# Fitting a nanobody to a sigma-70 factor

An arginine projects from a helix of the target, a Bacteroidota RNA polymerase sigma-70 factor, offering a charged tip for hydrogen bonds and a long stem for packing.

Target sequence: MGDSEVIKMYLKYQSEQCFSLLYNRYVKKVYAKCISILKEESLARDATQEIFLKIFLNLIRFEEKARFSTWVYAITYNYCIDFLRRSKKAVELFSDDFDKITDIEDEVSDEVLLNMEIGQLKSVLDSLALGDRLMLLMKYQDDLSIKEISLIVSKSESAVKMQLKRAKAKAQKNRMILEENEKKSK

Starting nanobody: EVQLVESGGGVVQPGGSLRLSCAASGFTISNYAMYWYRQAAGIERELIASIVQFGITYYVDSVKGRFTISRDNSENTMYLQMNSLRAEDTGLYYCAAIPPFSLDEDDFYWGQGTLVTVSS

In silico complex, binder last:
């Protein structure tokens, strides 16, 4: 049963089983995003609960203009970013080394990210500033289109493409640094 | 030109109500994260409520249950309904806006503030 059918059933009948089905489909994905952004297990658990409350209180407003998963992830990202703004952790969020890259000579291909080992990929993503990490996660983990990302982050599609290009370049640079350091520590 | 203009402040007795407005021009509020901040004399400006995309709201504990943030996309205006006002709610109230995913404090737009005085 697809998400749209479950939502229609929930809105019509207020069935707890429909609620539980949607919750079970998304809870691990929502939690993973919260822990990646908020860094603390207790904060991520609390945020996950609050996000699902917001999702269900606003379910009547979901329009089928986008996939339900896209809507859930947009709510999750908006909630977590708002939480960080309220907690005054802005200094941790505003690392932007890519402002120093004025020309992008070669585009780093998606294959660079796809060919990394899982442990290496995690280390590379954890080495990135939050904004760059989230951009790559939205595109490659959440399977969001450039158009969907542009709506979530309120930037033009060209700005999103440029930010993704810079984030991929930084990920590749950090991968090479981590590989060099591993060789040296032997 | 991006502008935020607050209105609706004034003098009210304890227990009274006020409704603040924040009229936006130069951007569409439904695409932005919107905030109410409060600044009492001699104190740092503090967030009191937020409304972000998809109608997600937040309130600090001191105003929860008494204040309601909302927005009217057709009027491009955010509101703060303040009920059961207390003396400690006295201060200059600012609205603020930032793109919903922006993490740069320099991307905030601020209004000029509207004064709320709660006195017996």
């Amino acid at each position: 049963m697809g998400d749209s059918e479950v939502i229609k059933m929930y809105l019509k009948y207020q069935s707890e089983q429909c609620f539980s089905l949607l919750y079970n489909r998304y809870v691990k994905k929502v939690y993973a995003k919260c822990i990646s952004i908020l860094k603390e297990e207790s904060l991520a658990r609390d945020a996950t609960q609050e996000i699902f409350l917001k999702i269900f209180l606003n379910l009547i407003r979901f329009e089928e203009k986008a996939r339900f998963s896209t809507w859930v992830y947009a709510i999750t990202y908006n909630y977590c970013i708002d939480f960080l703004r309220r907690s005054k952790k802005a200094v941790e969020l505003f690392s932007d080394d890519f402002d120093k890259i004025t020309d992008i000579e070669d585009e780093v291909s998606d294959e660079v990210l796809l060919n990394m080992e899982i442990g290496q990929l995690k280390s590379v993503l954890d080495s990135l500033a939050l904004g760059d990490r989230l951009m790559l996660l939205m595109k490659y983990q959440d399977d969001l289109s450039i158009k969907e990302i542009s709506l979530i982050v309120s930037k033009s599609e060209s700005a999103v493409k440029m930010q993704l290009k810079r984030a991929k370049a930084k990920a590749q640079k950090n991968r090479m640094i981590l590989e060099e350091n591993e060789k040296k520590s032997k | 030109e991006v502008q935020l203009v607050e209105s609706g402040g004034g003098v009210v007795q304890p227990g009274g109500s006020l409704r603040l407005s924040c009229a936006a021009s130069g951007f569409t509020i439904s695409n932005y994260a919107m905030y109410w901040y409060r600044q009492a004399a001699g104190i740092e400006r503090e967030l009191i409520a937020s409304i972000v995309q998809f109608g997600i709201t937040y309130y600090v504990d001191s105003v929860k249950g008494r204040f309601t943030i909302s927005r009217d996309n057709s009027e491009n205006t955010m509101y703060l309904q303040m009920n059961s006002l207390r003396a400690e709610d006295t201060g200059l109230y600012y609205c603020a806006a930032i793109p919903p995913f922006s993490l740069d404090e320099d991307d905030f737009y601020w209004g000029q503030g509207t004064l709320v005085t709660v006195s017996s």

All structures and binding effects here are computed, not measured. Numbering runs sequentially along each chain, without an antibody scheme.

That arginine, target R85, initially meets the binder's CDR1 and CDR3 loops. Each step makes substitutions in the reference, the best binder so far.

## Step 1

Binder P99 in CDR3 hydrogen-bonds through its backbone to target R85. Would P99Q be a setback?

Result: No, a predicted advance, and it becomes the reference. Q99 keeps the bond, while binder N31 and L103 gain contacts with target S154 and L84, respectively. Removing proline may let the loop settle better.

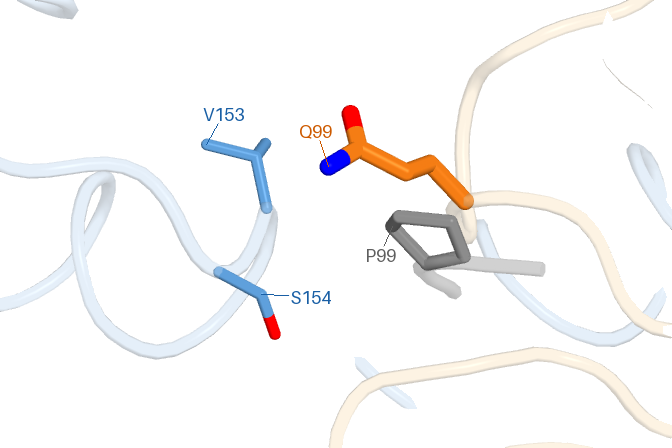
P99Q near target V153 and S154, with the old side chain gray, the new orange and target residues blue. Dashes in these pictures mark polar contacts in a single prediction; the text counts only contacts that most of the models share.

## Step 2

Binder F54 in CDR2 rests against target W71, A74 and I75, and I98 in CDR3 against target R85. Is F54I+I98Y harmful or helpful to the complex?

Result: Very harmful, by prediction, so the reference stands. No reliable bound structure emerges. Isoleucine's branching or tyrosine's bulk may fit poorly.

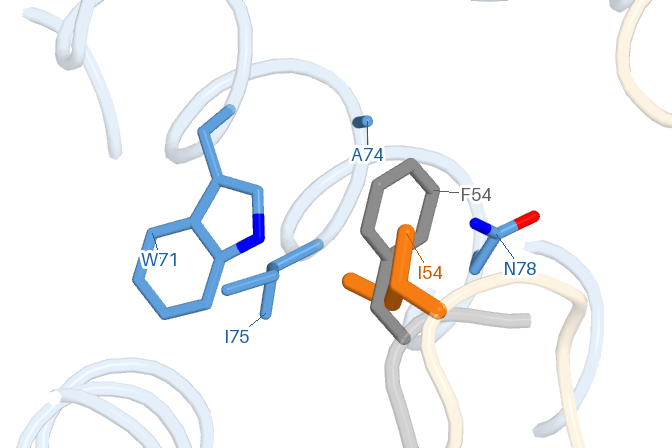
F54I beside target W71, A74 and I75.

## Step 3

In CDR3, F101 nestles among target Y77, I81, L134, M138, I152 and V153, while F108 grazes target R85. Does F101S+F108V help, hurt or do neither?

Result: It hurts predicted binding badly and is dropped. The binder's placement becomes uncertain, plausibly because small, polar serine leaves a hydrophobic pocket empty.

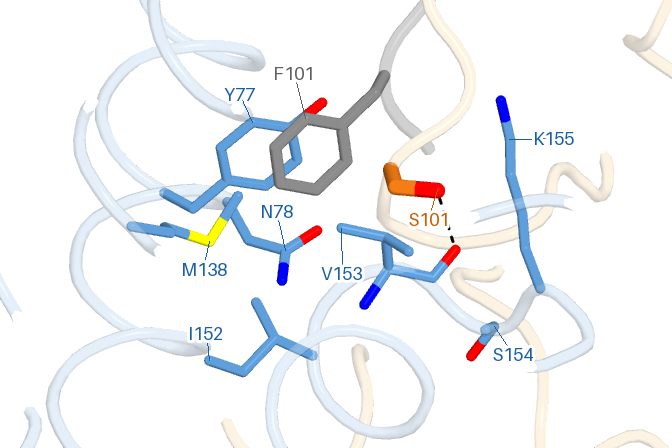
F101S with target Y77, M138, I152 and V153.

## Step 4

Q53 in CDR2 hydrogen-bonds to target S154, and L103 in CDR3 touches target L84 and A90. Would swapping in Q53Y+L103I be an upgrade?

Result: No, a steep predicted downgrade, and neither is kept. Without a dependable complex, the cause remains open.

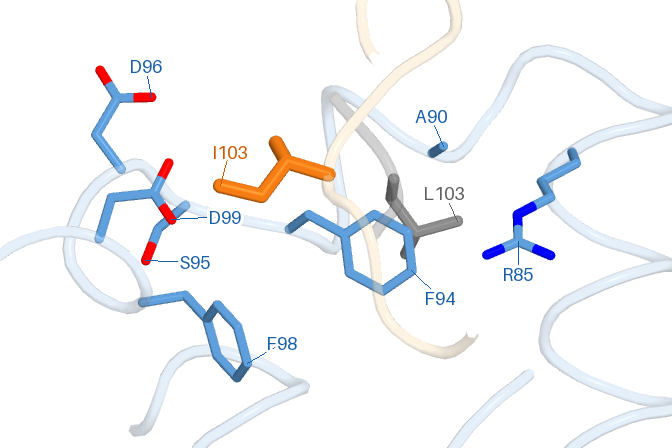
L103I near target R85, A90 and F94.

## Step 5

Y58 in CDR2 leans on target R86. In CDR3, P100 touches target S154 and bonds through its backbone to R85, while E105 brushes target K88. Would Y58E+P100W+E105Y set the binder back?

Result: Yes, predicted binding worsens greatly, and the reference stays. No convincing arrangement appears; tryptophan may crowd the loop, though any of the three could be responsible.

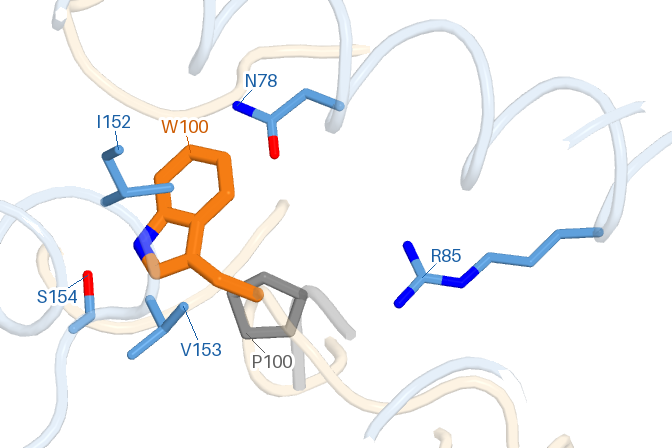
P100W beside target R85, V153 and S154.

## Step 6

In CDR2, I56 contacts target K54 and I75, and Y58 contacts target R86. Is I56G+Y58Q harmful or helpful?

Result: Severely harmful in the model, and discarded. The binding geometry is unresolved, perhaps because glycine removes hydrophobic packing and loosens the loop.

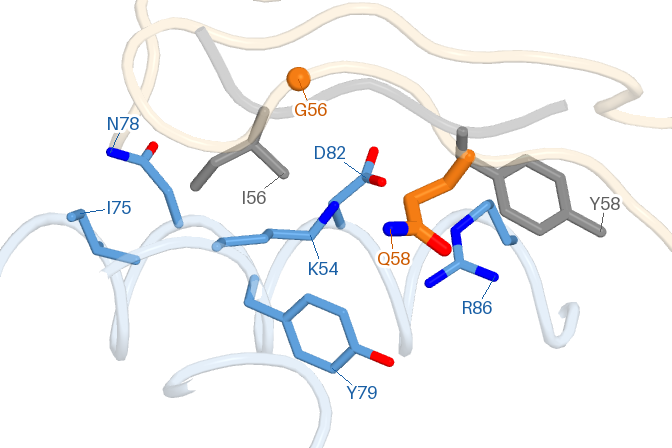
I56G+Y58Q with target K54, I75 and R86.

## Step 7

V52 in CDR2 touches target D82. Binder Q53 and P100 meet target S154, and P100's backbone bonds to target R85. How does V52H+Q53M+P100G rate: helps, hurts or neutral?

Result: It helps predicted binding, and all three enter the reference. H52 hydrogen-bonds to target D82 and touches N78, while M53 lies against target L151 and S154. G100 keeps the R85 bond and adds a backbone-to-backbone bond with target V153. Glycine's flexibility may permit that pairing, but the credit cannot be divided here.

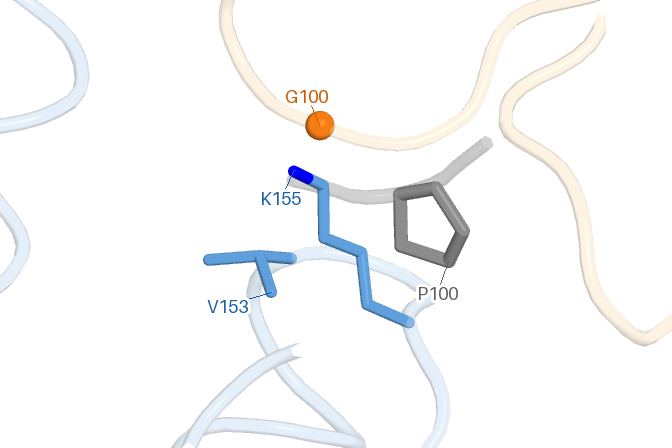
P100G near target V153 and K155, with the old binder overlaid on the new pose.

## Step 8

Binder F101 sits among target Y77, I81, L134 and V153, and its neighbour S102 bonds through its backbone to target R85. Suppose F101I+S102N goes in: is that an upgrade?

Result: No, a large predicted downgrade, so the reference holds. I101 stays in the pocket but loses target Y77. N102 keeps its R85 bond, whereas binder G100 loses its own. The aromatic ring may help position the whole loop.

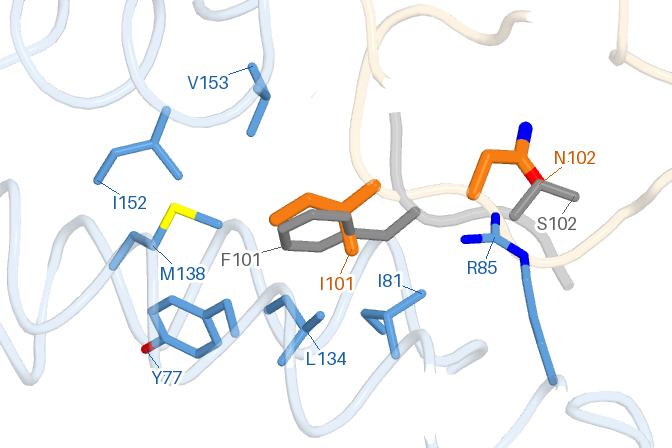
F101I+S102N among target Y77, I81, R85 and L134.

## Step 9

In CDR2, G55 grazes target R61. Y58 now lies against target K54, N78 and Y79 and hydrogen-bonds to the backbone of I75. Would G55D+Y58G be a move backward?

Result: No, a predicted move forward, giving a new reference. D55 bonds through its backbone to target R61, while G58 scarcely reaches target K54. Although tyrosine's contacts vanish, shedding its bulk may ease the fit.

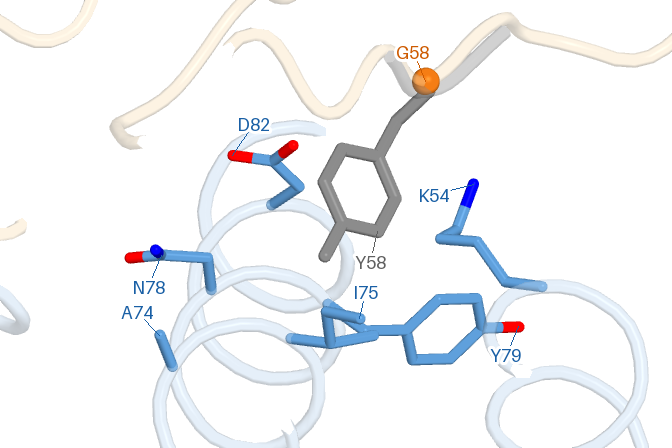
Y58G beside target K54, I75, N78 and Y79.

## Step 10

Binder H52 touches target N78 and bonds to D82, Q99 bonds to the backbone of target S154, and F108 rests on target R85. Is H52T+Q99E+F108L harmful or helpful?

Result: Strongly harmful, as computed, and not retained. No trustworthy complex forms in the model, possibly because several supporting contacts weaken together.

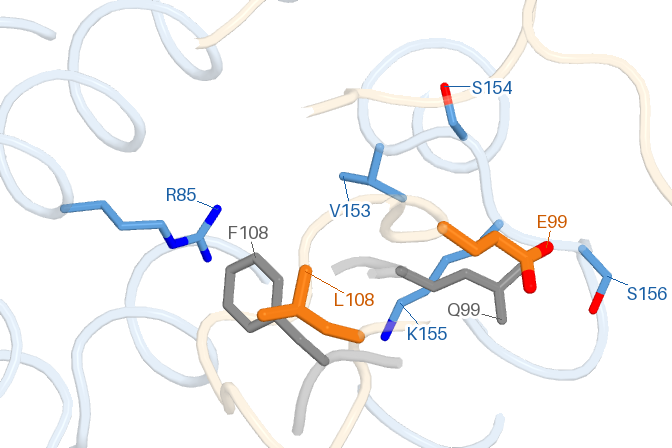
Q99E+F108L near target R85, S154 and K155.

## Step 11

Binder F54 contacts target A66, W71 and A74, G58 skims target K54, and S102's backbone bonds to target R85. Does F54P+G58Y+S102P help, hurt or leave things level?

Result: It greatly hurts predicted binding and is set aside. The binder has no clear placement. Proline restricts the backbone and lacks an amide hydrogen, so either loop could be disrupted.

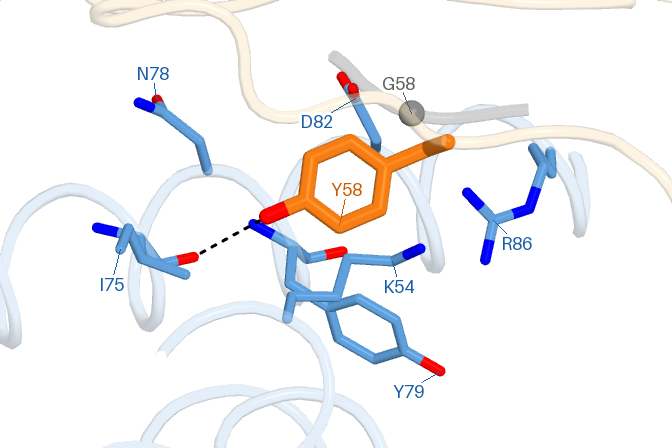
G58Y with target K54, N78 and Y79.

## Step 12

Binder H52 touches target N78 and bonds to D82, while D55's backbone bonds to target R61. Would reverting both, H52V+D55G, be an upgrade?

Result: No, more of a wash in the prediction, and the reference remains. V52 still touches target D82, but both bonds disappear, as does binder Y35's bond to D82. New packing of binder F54 and I56 against target N78 may compensate.

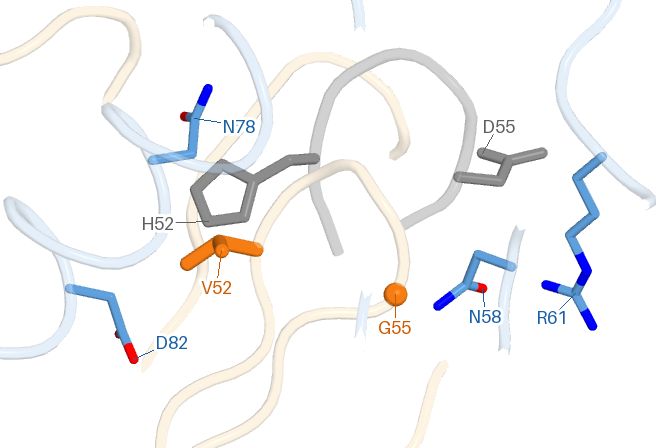
H52V+D55G near target R61, N78 and D82.

## Step 13

Binder D55 still has its backbone bond to target R61. Would D55G alone be a setback?

Result: No, predicted binding essentially stands still, and D55 stays. G55 only brushes target R61, so that bond seems dispensable. This points to Y58G as the likely source of step 9's gain.

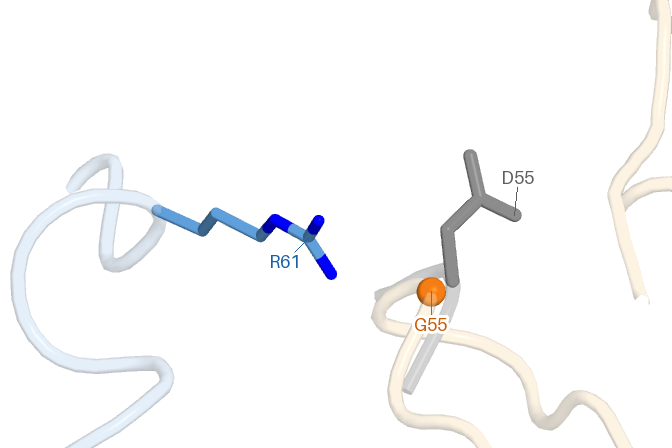
D55G beside target R61.

## Step 14

S50 in CDR2 hydrogen-bonds to target D82. Binder I98 contacts target R85, and L103 contacts target L84 and L130. Is S50R+I98T+L103F harmful or helpful?

Result: Predicted to be very harmful, so none is adopted. No credible bound structure results. Arginine may be too large for serine's place and brings positive charge toward target R85, though its effect is not isolated.

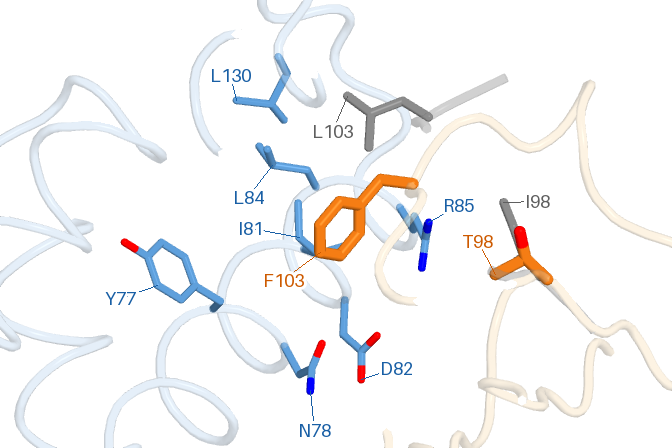
I98T+L103F near target L84, R85 and L130, with the variant overlaid on the earlier pose.

## Step 15

Binder F54 touches target A66, W71 and A74. Backbone bonds link D55 to target R61, and G100 to target R85 and V153. How does F54P+D55I+G100S rate: helps, hurts or neutral?

Result: It hurts sharply in the model and is rejected. The complex is too uncertain to interpret. F54P also features in step 11, making it a suspect, but it is never tested alone.

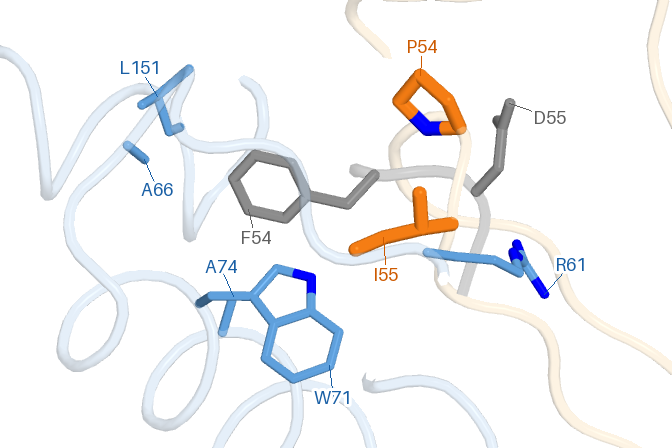
F54P+D55I near target R61, A66 and W71, with the variant overlaid on the earlier pose.

## Step 16

N31 in CDR1 makes only glancing contact with target S154. Would swapping in N31M be an upgrade?

Result: No, a predicted wash, so N31 stays. Methionine hardly reaches S154 either, suggesting that this side chain lies at the interface's edge.

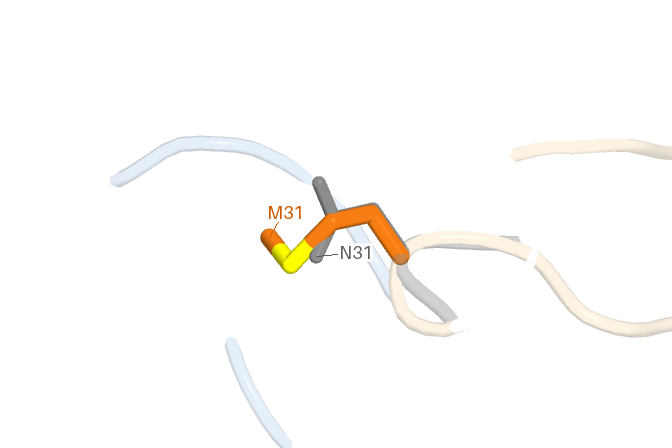
N31M, with no target residue close enough to draw.

## Step 17

Y32 in CDR1 grazes target S154, while binder F54 rests on target A66, W71 and A74. Would Y32F+F54L be a move backward?

Result: No, a predicted move forward, and both join the reference. F32 remains peripheral. L54 contacts target A66, W71 and L151, binder I56 picks up target A74, and M53 gains a backbone bond to target S154. Leucine may let CDR2 seat more snugly, though F32 could contribute indirectly.

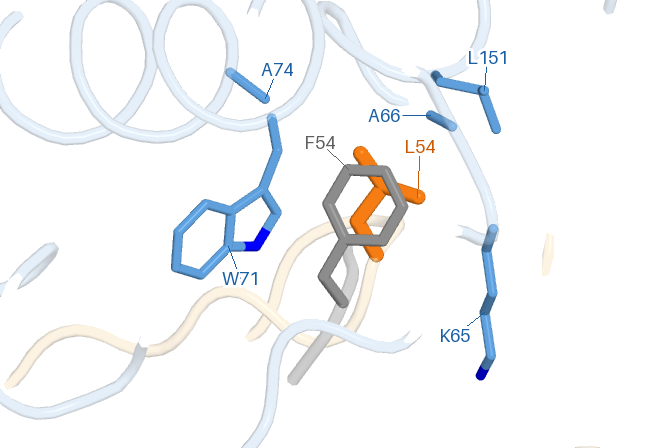
F54L among target A66, W71, A74 and L151.

## Step 18

In CDR2, G58 skims target K54 and Y59 has no lasting target contact. Binder L103 lies against target L84, R85 and F94. Is G58Q+Y59T+L103N harmful or helpful?

Result: Highly harmful, by prediction, and the reference is unchanged. Q58 gains hydrogen bonds to target D82 and the N78 backbone, and T59 stays out of steady contact. N103 only grazes target R85 and F94, and binder G100 loses its R85 bond. Lost hydrophobic packing may outweigh the new polar contacts.

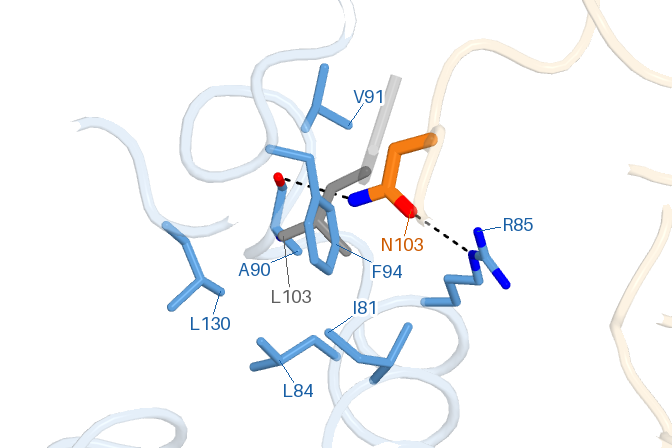
L103N beside target L84, R85 and F94.

## What this target wants

The best design comes from step 17 and carries Y32F+V52H+Q53M+F54L+G55D+Y58G+P99Q+P100G. Its predicted binding is far better than the starting nanobody's, and its interface is modelled with confidence.

Final sequence: EVQLVESGGGVVQPGGSLRLSCAASGFTISNFAMYWYRQAAGIERELIASIHMLDITGYVDSVKGRFTISRDNSENTMYLQMNSLRAEDTGLYYCAAIQGFSLDEDDFYWGQGTLVTVSS

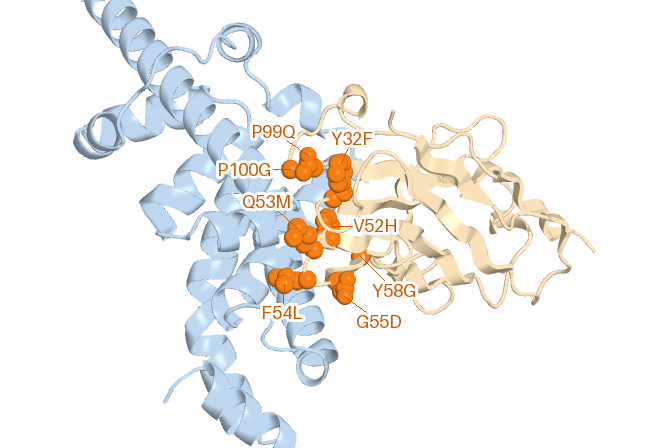
The final complex, with the target pale blue, the binder pale orange and side chains that differ from the start as orange spheres.

The predictions favor surrounding target R85 with backbone hydrogen bonds from binder G100 and S102, a bond from Y35, and packing from I98 and F108. Nearby, target D82 takes polar partners in binder Y35, S50 and H52, although histidine appears replaceable by valine.

Hydrophobic side chains seem to anchor the rest. The favored binder has aromatic F101 against target Y77, I81 and L134, leucine at 103 against target L84 and F94, and L54 and I56 on the patch around target W71 and A74. It also has methionine at 53, glutamine at 99, and glycines at 58 and 100, the latter pairing with the target's backbone at V153 and S154.

The predictions argue against proline at binder positions 54 or 102, losing the ring at 101, and replacing I56, I98 or L103. These cautions all come from combined substitutions, so individual blame remains uncertain.